Biochemist: What stands out on this target is a tryptophan exposed on a helix, a broad aromatic surface beside a glycine loop. The target is kinesin light chain from a sordariomycete fungus, a helical-repeat protein that helps link the kinesin motor to cargo, and the binder is a nanobody. Here are the two chains.

Target sequence: MLTSIGNLASTFWKQGRWEEAEKLNIRVLEARKTKLGANHPDTLVSMGNLASTYRIQGRWKEAEKLEVQALEMSKMKLGTDHPDTLASMNDLAGIYWDSTRFEEAKTLMRHCVQLRGVRLGDKHLDYLSAAKTLARWES

Starting nanobody: QVQLVESGGGLVQAGGSLRLSCAASGFTGSIDGMAWYRQAPGKEREWVAAINVESGTTKYADSVKGRFTISRDNAKNTVYLQMNSLKPEDTAVYYCYVKSDDYYWGQGTQVTVSA

Computed backbone of the complex, before any changes:
Amino acid sequence: MLTSIGNLASTFWKQGRWEEAEKLNIRVLEARKTKLGANHPDTLVSMGNLASTYRIQGRWKEAEKLEVQALEMSKMKLGTDHPDTLASMNDLAGIYWDSTRFEEAKTLMRHCVQLRGVRLGDKHLDYLSAAKTLARWES
Amino acid sequence: QVQLVESGGGLVQAGGSLRLSCAASGFTGSIDGMAWYRQAPGKEREWVAAINVESGTTKYADSVKGRFTISRDNAKNTVYLQMNSLKPEDTAVYYCYVKSDDYYWGQGTQVTVSA
């Protein structure tokens, strides 16, 4: 399993070794695509991890490309209201927000909050997190 | 409540210096990284510099290398951007950006560099 390599990439990211984290996340992503398939949940997590690395560097086009792919694959494989699909929606909305696509960001985040509320309930931490973010954006 | 408050912007002549500050408060978790972005009128927001909180590692956009220095006061959750040898092209609203449990933007501080 590639979990240990993913933990190392997260450690590198927190240490400010962002280029090393990026290279490692790329290797993990390609290995998971080959061994598990492009739409396997672990492959989708790897896409999100790499997108997060691009996002903090302001590489929003690269982050968006990955997160859109992850979201579409998650919808097809897991369903539109699956927690992992909603996590991808949340992350994509953040990328839109950071790149100043504010209305697209708010539209997508509102949908994410609605679905998290229905699926998980209004006391769930993921719902509360998304709702807090949306409130901040709309204030 | 998370707040990011930028200060230190203003009007300066080309060749001059400014020091921007961003004070971060209200975070319940650890701060992973802090960065500065800028947006000139009619342009897309662009990354300027970043610092990793734990390691102190810094990175800079090519357009500012050698002129700008990002630094952090570990005790106060404050990030700074020392801007030297300023050019009219540096005129923009400068935004603080923080990665923690989520991604947070400050409200921005205006820097205007006159020729």

Structural biologist: That tryptophan is Trp18, and binder Ala50 and Lys59 in CDR2 pack on it. CDR3 covers Arg55, Asp98 and Arg136 of the target, while framework residues Tyr37, Arg45 and Trp105 hold Trp60. Everything here is computed, not measured: a model predicts each structure, and its scoring of the interface decides how each change is judged.

Biochemist: Start in CDR3. Binder Tyr104 packs on target Arg136. What does Y104F do?

Structural biologist: It is predicted to be deleterious. Phe104 still packs on Arg136, so the listed contact doesn't explain the loss. The only thing removed is the hydroxyl, so its polarity probably matters beside this charged residue.

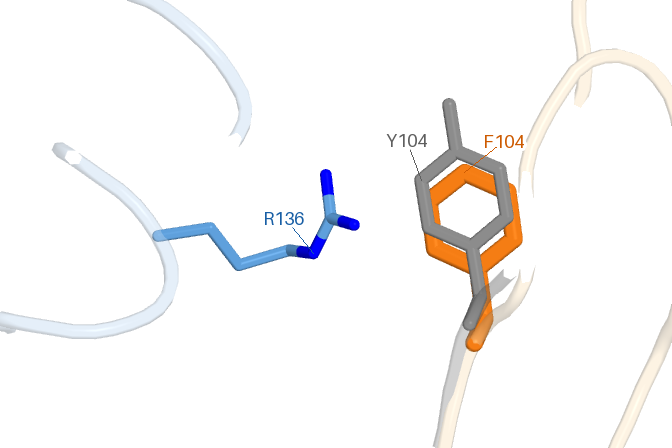
Close-up of Y104F, with the old side chain in gray, the new one in orange and target Arg136 in blue. In every panel, a dashed line is a polar contact in that particular model; the text goes by what most predictions agree on, which may be fewer bonds.

Biochemist: The starting design remains the reference, then. In CDR2, Lys59 packs on Trp18 and forms a salt bridge with target Glu19. How does K59H fare?

Structural biologist: It scores far below the reference, and the model no longer places the binder with confidence. Histidine is shorter and mostly uncharged, so it is probably a poor stand-in for a lysine that both packs and pairs with an acid.

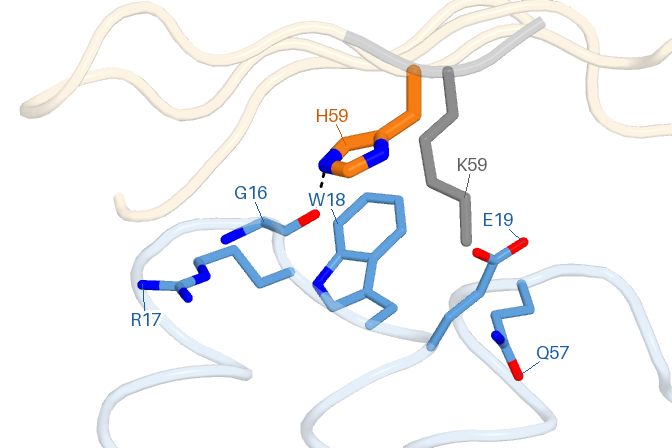
Close-up of K59H near target Trp18 and Glu19.

Biochemist: Same reference. Next is a pair, T57A/Y103K. Thr57 packs on target Gly16; Tyr103 packs on Arg55, and its backbone hydrogen-bonds to Arg136.

Structural biologist: The pair is predicted to bind much more weakly, again without a trustworthy pose. Swapping an aromatic ring for a charged chain beside Arg55 may contribute, but the two changes can't be separated here.

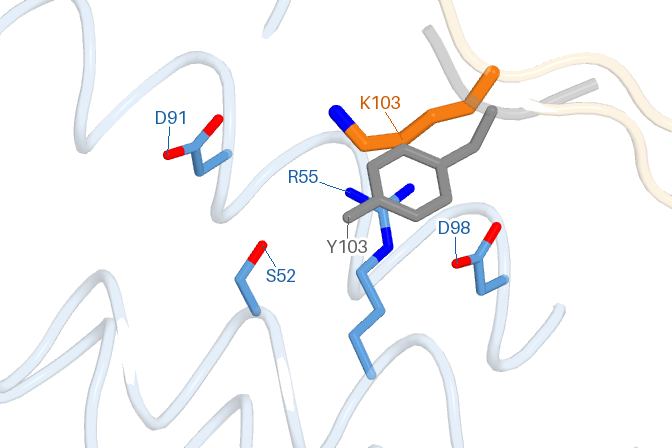
Close-up of the Y103K change from this pair, near target Ser52 and Arg55.

Biochemist: The reference stands. Y97G/Y103R also changes Tyr103, along with Tyr97, which packs on Ile56 and Asp98 and hydrogen-bonds to Asp98.

Structural biologist: Another large predicted loss, and the binding pose is again uncertain. Two tyrosines disappear together, so neither can be blamed alone, though losing both aromatic rings is a reasonable suspicion.

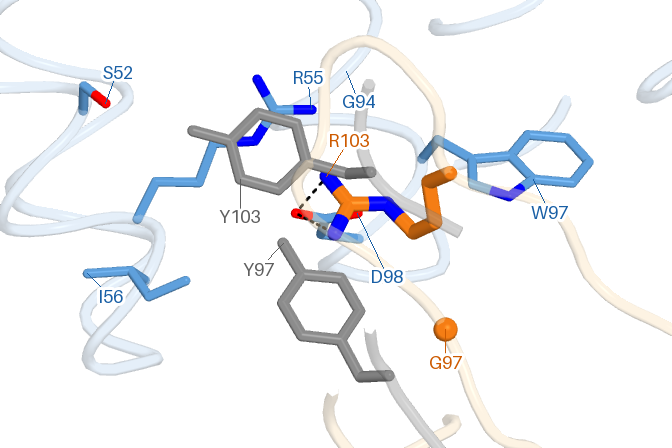
Close-up of Y97G/Y103R near target Arg55, Ile56 and Asp98.

Biochemist: Still the starting design. Asp102 in CDR3 hydrogen-bonds to target Thr133 and forms a salt bridge with Arg136. What about D102Q?

Structural biologist: This design ranks far worse. Gln102 hydrogen-bonds to Asn90 and Ser129 instead, and the salt bridge is gone, as expected for an uncharged side chain. Lys59 also stops packing on Trp18, and Tyr103 loses its backbone bond to Arg136.

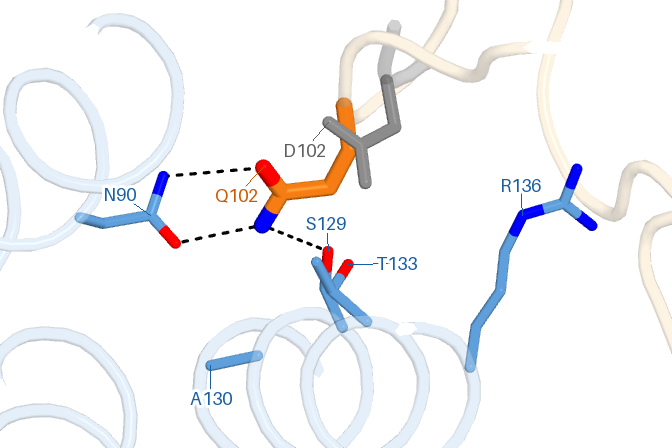
Close-up of D102Q near target Asn90, Ser129, Thr133 and Arg136.

Biochemist: The reference is unchanged. Back in CDR2, take N52Y/E54Q. Asn52 hydrogen-bonds to the backbone of target Lys14 and packs on Gly16; Glu54 only grazes Lys14.

Structural biologist: The pair is predicted to be beneficial and becomes the reference. Tyr52 spreads over Lys14, Gln15, Gly16 and Trp18, with a hydrogen bond to Trp18, while Gln54 makes no lasting contact. The larger aromatic surface may help, but the contribution of each change is unresolved.

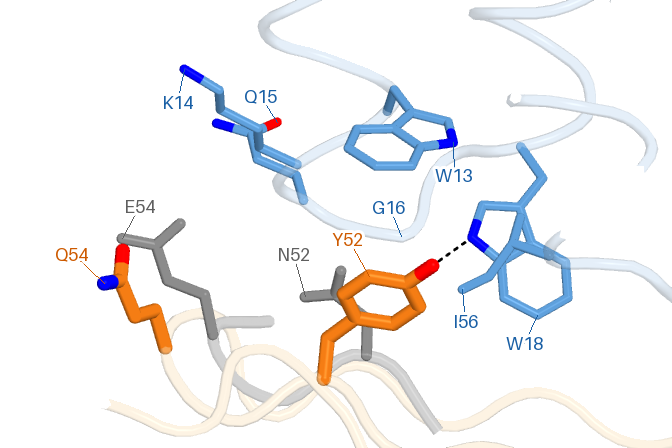
Close-up of N52Y/E54Q near target Lys14, Gln15, Gly16 and Trp18.

Biochemist: On that new reference, Y97A tests Tyr97 by itself.

Structural biologist: It ranks worse. Ala97 loses the packing on Ile56 and Asp98 and the hydrogen bond to Asp98, presumably because it has neither ring nor hydroxyl. Nearby, Tyr37 lets go of Gly58, though Arg45 gains a bond to the backbone of Asp98.

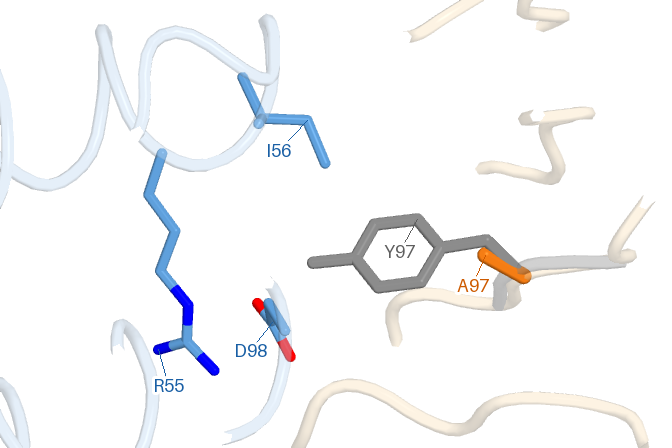
Close-up of Y97A near target Arg55, Ile56 and Asp98.

Biochemist: So N52Y/E54Q stays in place. In CDR1, Gly33 has no steady target contact. Does G33A matter?

Structural biologist: It is predicted to bind more tightly, and it is carried forward. Ala33 makes no steady contact either, but Lys59 packs on Trp18 again. How a methyl group at 33 would bring that about isn't clear from the contacts.

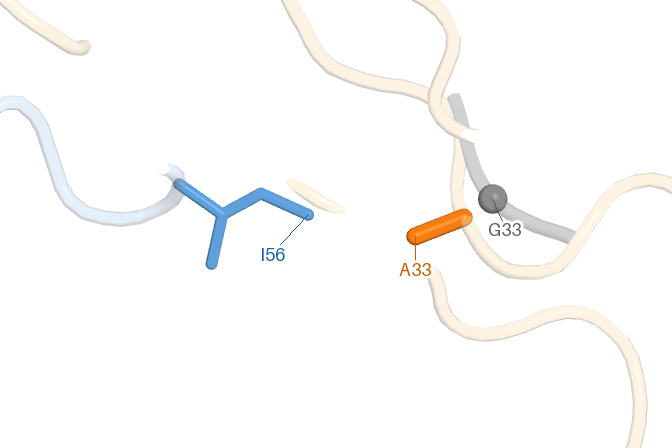
Close-up of G33A near target Ile56.

Biochemist: With Ala33 in the reference, D102E keeps the negative charge at 102. Is charge enough?

Structural biologist: Apparently not: it scores below the reference. Glu102 hydrogen-bonds to Ser129 but loses both Thr133 and the salt bridge with Arg136, and Tyr103's backbone bond to Arg136 goes too. The longer side chain probably doesn't fit the same arrangement.

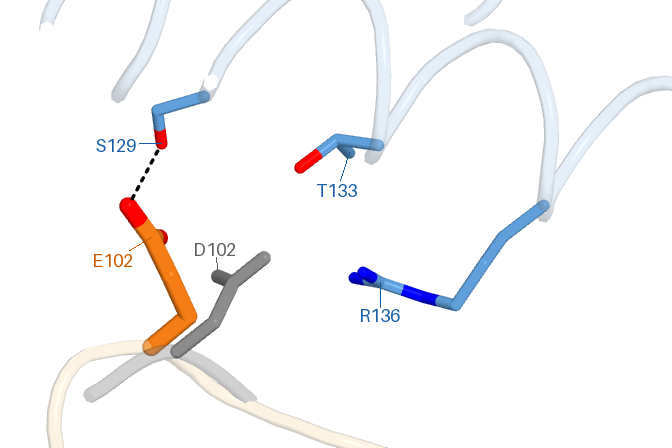
Close-up of D102E near target Ser129, Thr133 and Arg136.

Biochemist: The reference still has Tyr52, with its broad contacts across Lys14 to Trp18. Y52A strips most of that side chain away.

Structural biologist: Yet it is a predicted gain, and Ala52 enters the reference. It packs only on Gln15; Trp47 no longer packs on Trp18, and Lys59 loses a bond to the backbone of Gly16. Asp32 now packs on Trp13, but the contacts don't really explain the improvement.

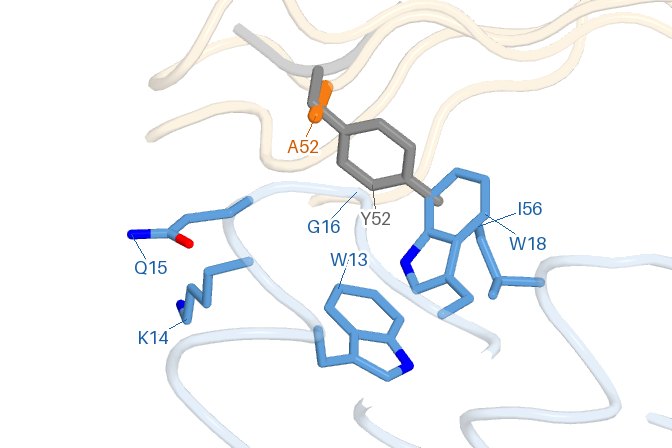
Close-up of Y52A near target Trp13, Lys14, Gln15 and Trp18.

Biochemist: In this reference, the Thr57 side chain hydrogen-bonds to the backbone of Gln15. What does T57S change?

Structural biologist: Very little: it is predicted to be neutral. Ser57 only brushes Gln15 and Gly16, without the listed hydrogen bond. That bond therefore seems to add little, and a small hydroxyl side chain is tolerated.

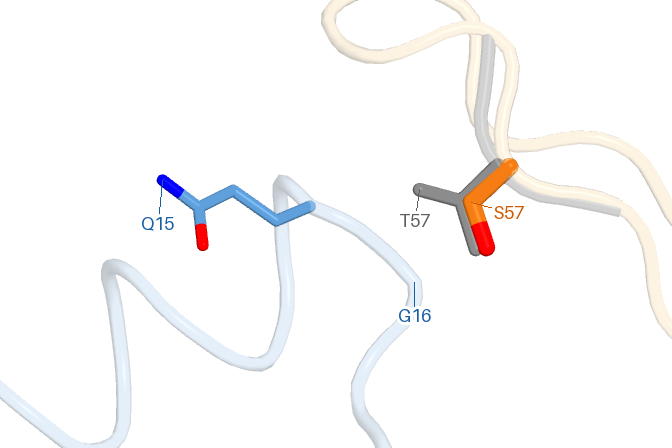
Close-up of T57S near target Gln15 and Gly16.

Biochemist: The reference keeps Thr57. Ala33 lies lightly against Trp18 and Ile56; A33S adds a hydroxyl there.

Structural biologist: The two designs score about level. Ser33 makes the same light contacts. Elsewhere, Glu44 gains a salt bridge with target Lys61 and Tyr103 packs on Ile56, while Asp32 leaves Trp13. Those shifts bring no clear net benefit.

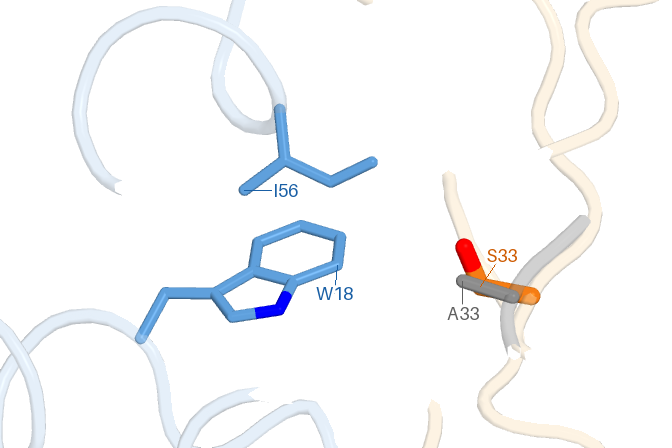
Close-up of A33S near target Trp18 and Ile56.

Biochemist: Ala33 stays. Tyr103 now also hydrogen-bonds to Ser52, besides packing on Arg55 and using its backbone to reach Arg136. Y103E puts an acid beside those arginines.

Structural biologist: It is predicted to be strongly deleterious. Glu103 keeps the Ser52 bond and the Arg55 packing, and even adds a salt bridge with Arg55. But the backbone bond to Arg136 is lost and the whole pose shifts, so Tyr37 releases Gly58 and Arg45 releases Thr100. A favorable charge doesn't appear to replace the aromatic ring.

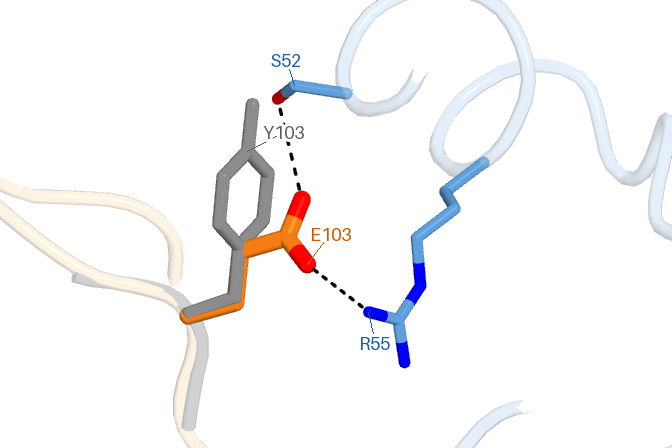
Close-up of Y103E near target Ser52 and Arg55, with the old binder laid onto the new pose.

Biochemist: The reference holds. In CDR1, Asp32 packs on Trp13. D32L trades its charge for a greasy side chain.

Structural biologist: There is no real predicted difference. Leu32 still packs on Trp13, while Lys99 stops packing on Ile56. The charge at 32 is evidently not essential.

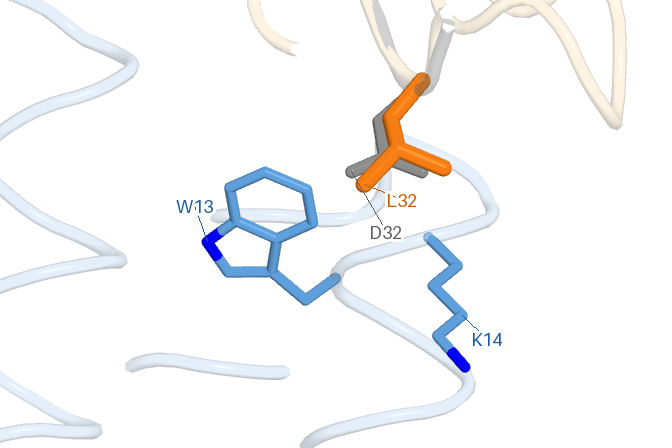
Close-up of D32L near target Trp13 and Lys14.

Biochemist: Asp32 remains. Ser100 in CDR3 has no steady target contact. And S100A?

Structural biologist: Also predicted to be neutral. Ala100 makes no steady contact either, which fits a position where losing a hydroxyl costs nothing noticeable.

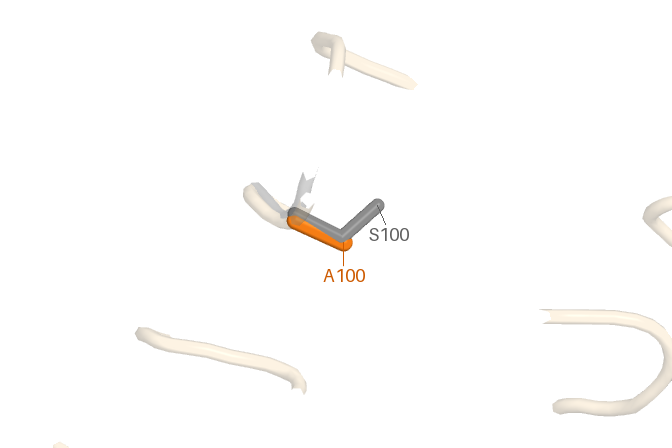
Close-up of S100A, with no target residue close enough to be drawn.

Biochemist: Same reference. Y104K goes back to the tyrosine on Arg136, this time with a positive charge.

Structural biologist: It ranks far worse. Lys104 still packs on Arg136, but two positive charges side by side probably repel. Tyr103 loses its backbone bond to Arg136, and Lys99 its packing on Ile56.

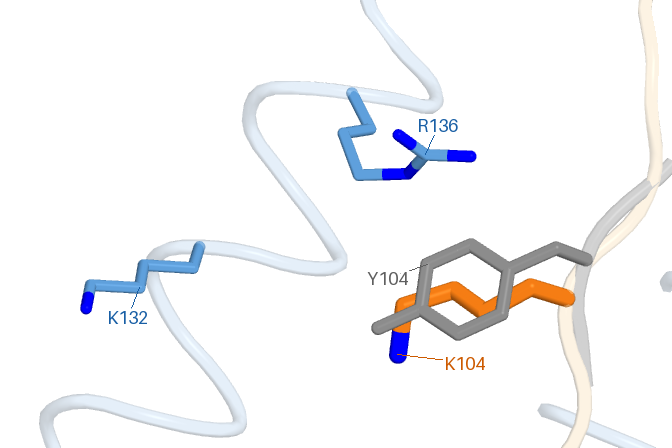
Close-up of Y104K near target Lys132 and Arg136.

Biochemist: The reference is unchanged. Lys59 packs on Trp18 here, with no salt bridge to Glu19 listed. K59G removes the side chain.

Structural biologist: A predicted loss. Gly59 has no steady target contact, so the packing on Trp18 is gone, which is the likely reason.

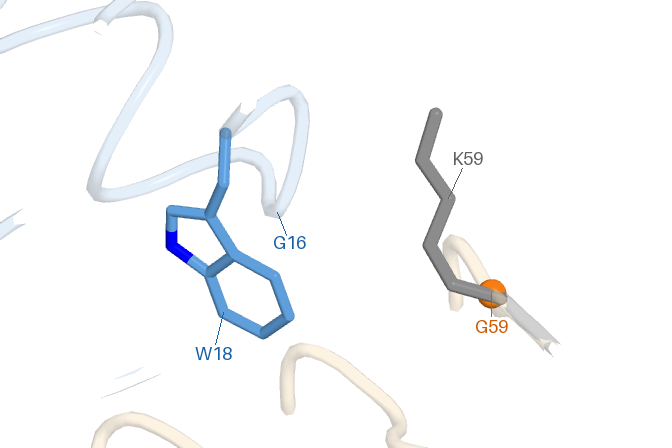
Close-up of K59G near target Gly16 and Trp18.

Biochemist: Lys59 stays. D102Y puts an aromatic ring where Asp102 holds Thr133 and Arg136.

Structural biologist: It is predicted to bind more weakly. Tyr102 packs on Thr133 and hydrogen-bonds to the backbones of Asn90 and Gly94, and the backbones of Val2 and Trp105 pick up Arg136. Still, the salt bridge is lost, and these new contacts don't seem to make up for it.

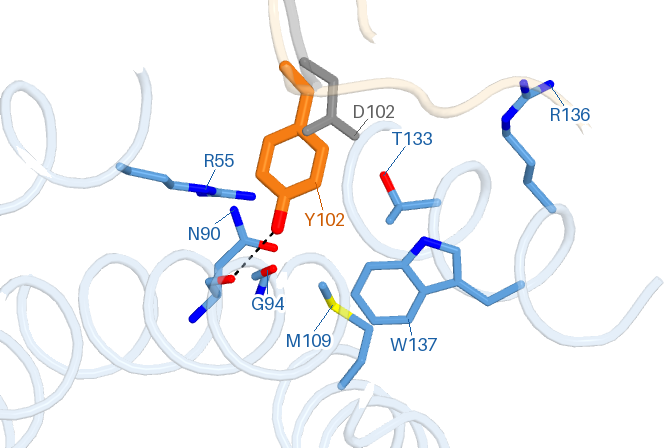
Close-up of D102Y near target Asn90, Gly94, Thr133 and Arg136.

Biochemist: Which design ends up best?

Structural biologist: The reference carrying G33A, N52A and E54Q relative to the start. It is predicted to be far better than the starting design, with a confidently modelled interface.

Final sequence: QVQLVESGGGLVQAGGSLRLSCAASGFTGSIDAMAWYRQAPGKEREWVAAIAVQSGTTKYADSVKGRFTISRDNAKNTVYLQMNSLKPEDTAVYYCYVKSDDYYWGQGTQVTVSA

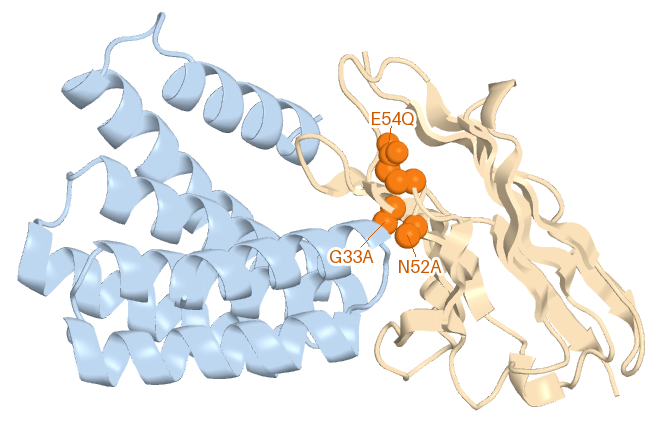
The whole final complex, with the target in pale blue, the binder in pale orange and the side chains that differ from the start as orange spheres.

Biochemist: So what does this target want from a binder?

Structural biologist: The predictions favor an acid of the right length at 102: aspartate pairs with Arg136, and glutamine, glutamate and tyrosine all lose that pairing. They favor tyrosine at 103, where glutamate alone is costly and lysine and arginine fail in paired changes. Tyrosine also suits 104, on Arg136, where phenylalanine is worse and lysine much worse. At 97, tyrosine meets Asp98, and alanine is weaker.

Biochemist: And around Trp18?

Structural biologist: Keep lysine at 59, since both histidine and glycine lose out. At 52, alanine is favored over tyrosine, so more contact isn't automatically better; its merit against the original asparagine was never isolated, nor was the effect of E54Q. Position 33 prefers alanine to glycine and accepts serine. Positions 32, 57 and 100 tolerate the single swaps tried in the later reference. Tyr37, Arg45 and Trp105 cover Trp60 in the model, but with no changes tried there, their importance remains an inference. Above all, avoid extra positive charge next to Arg136, and don't count on a new salt bridge to replace a well-placed tyrosine.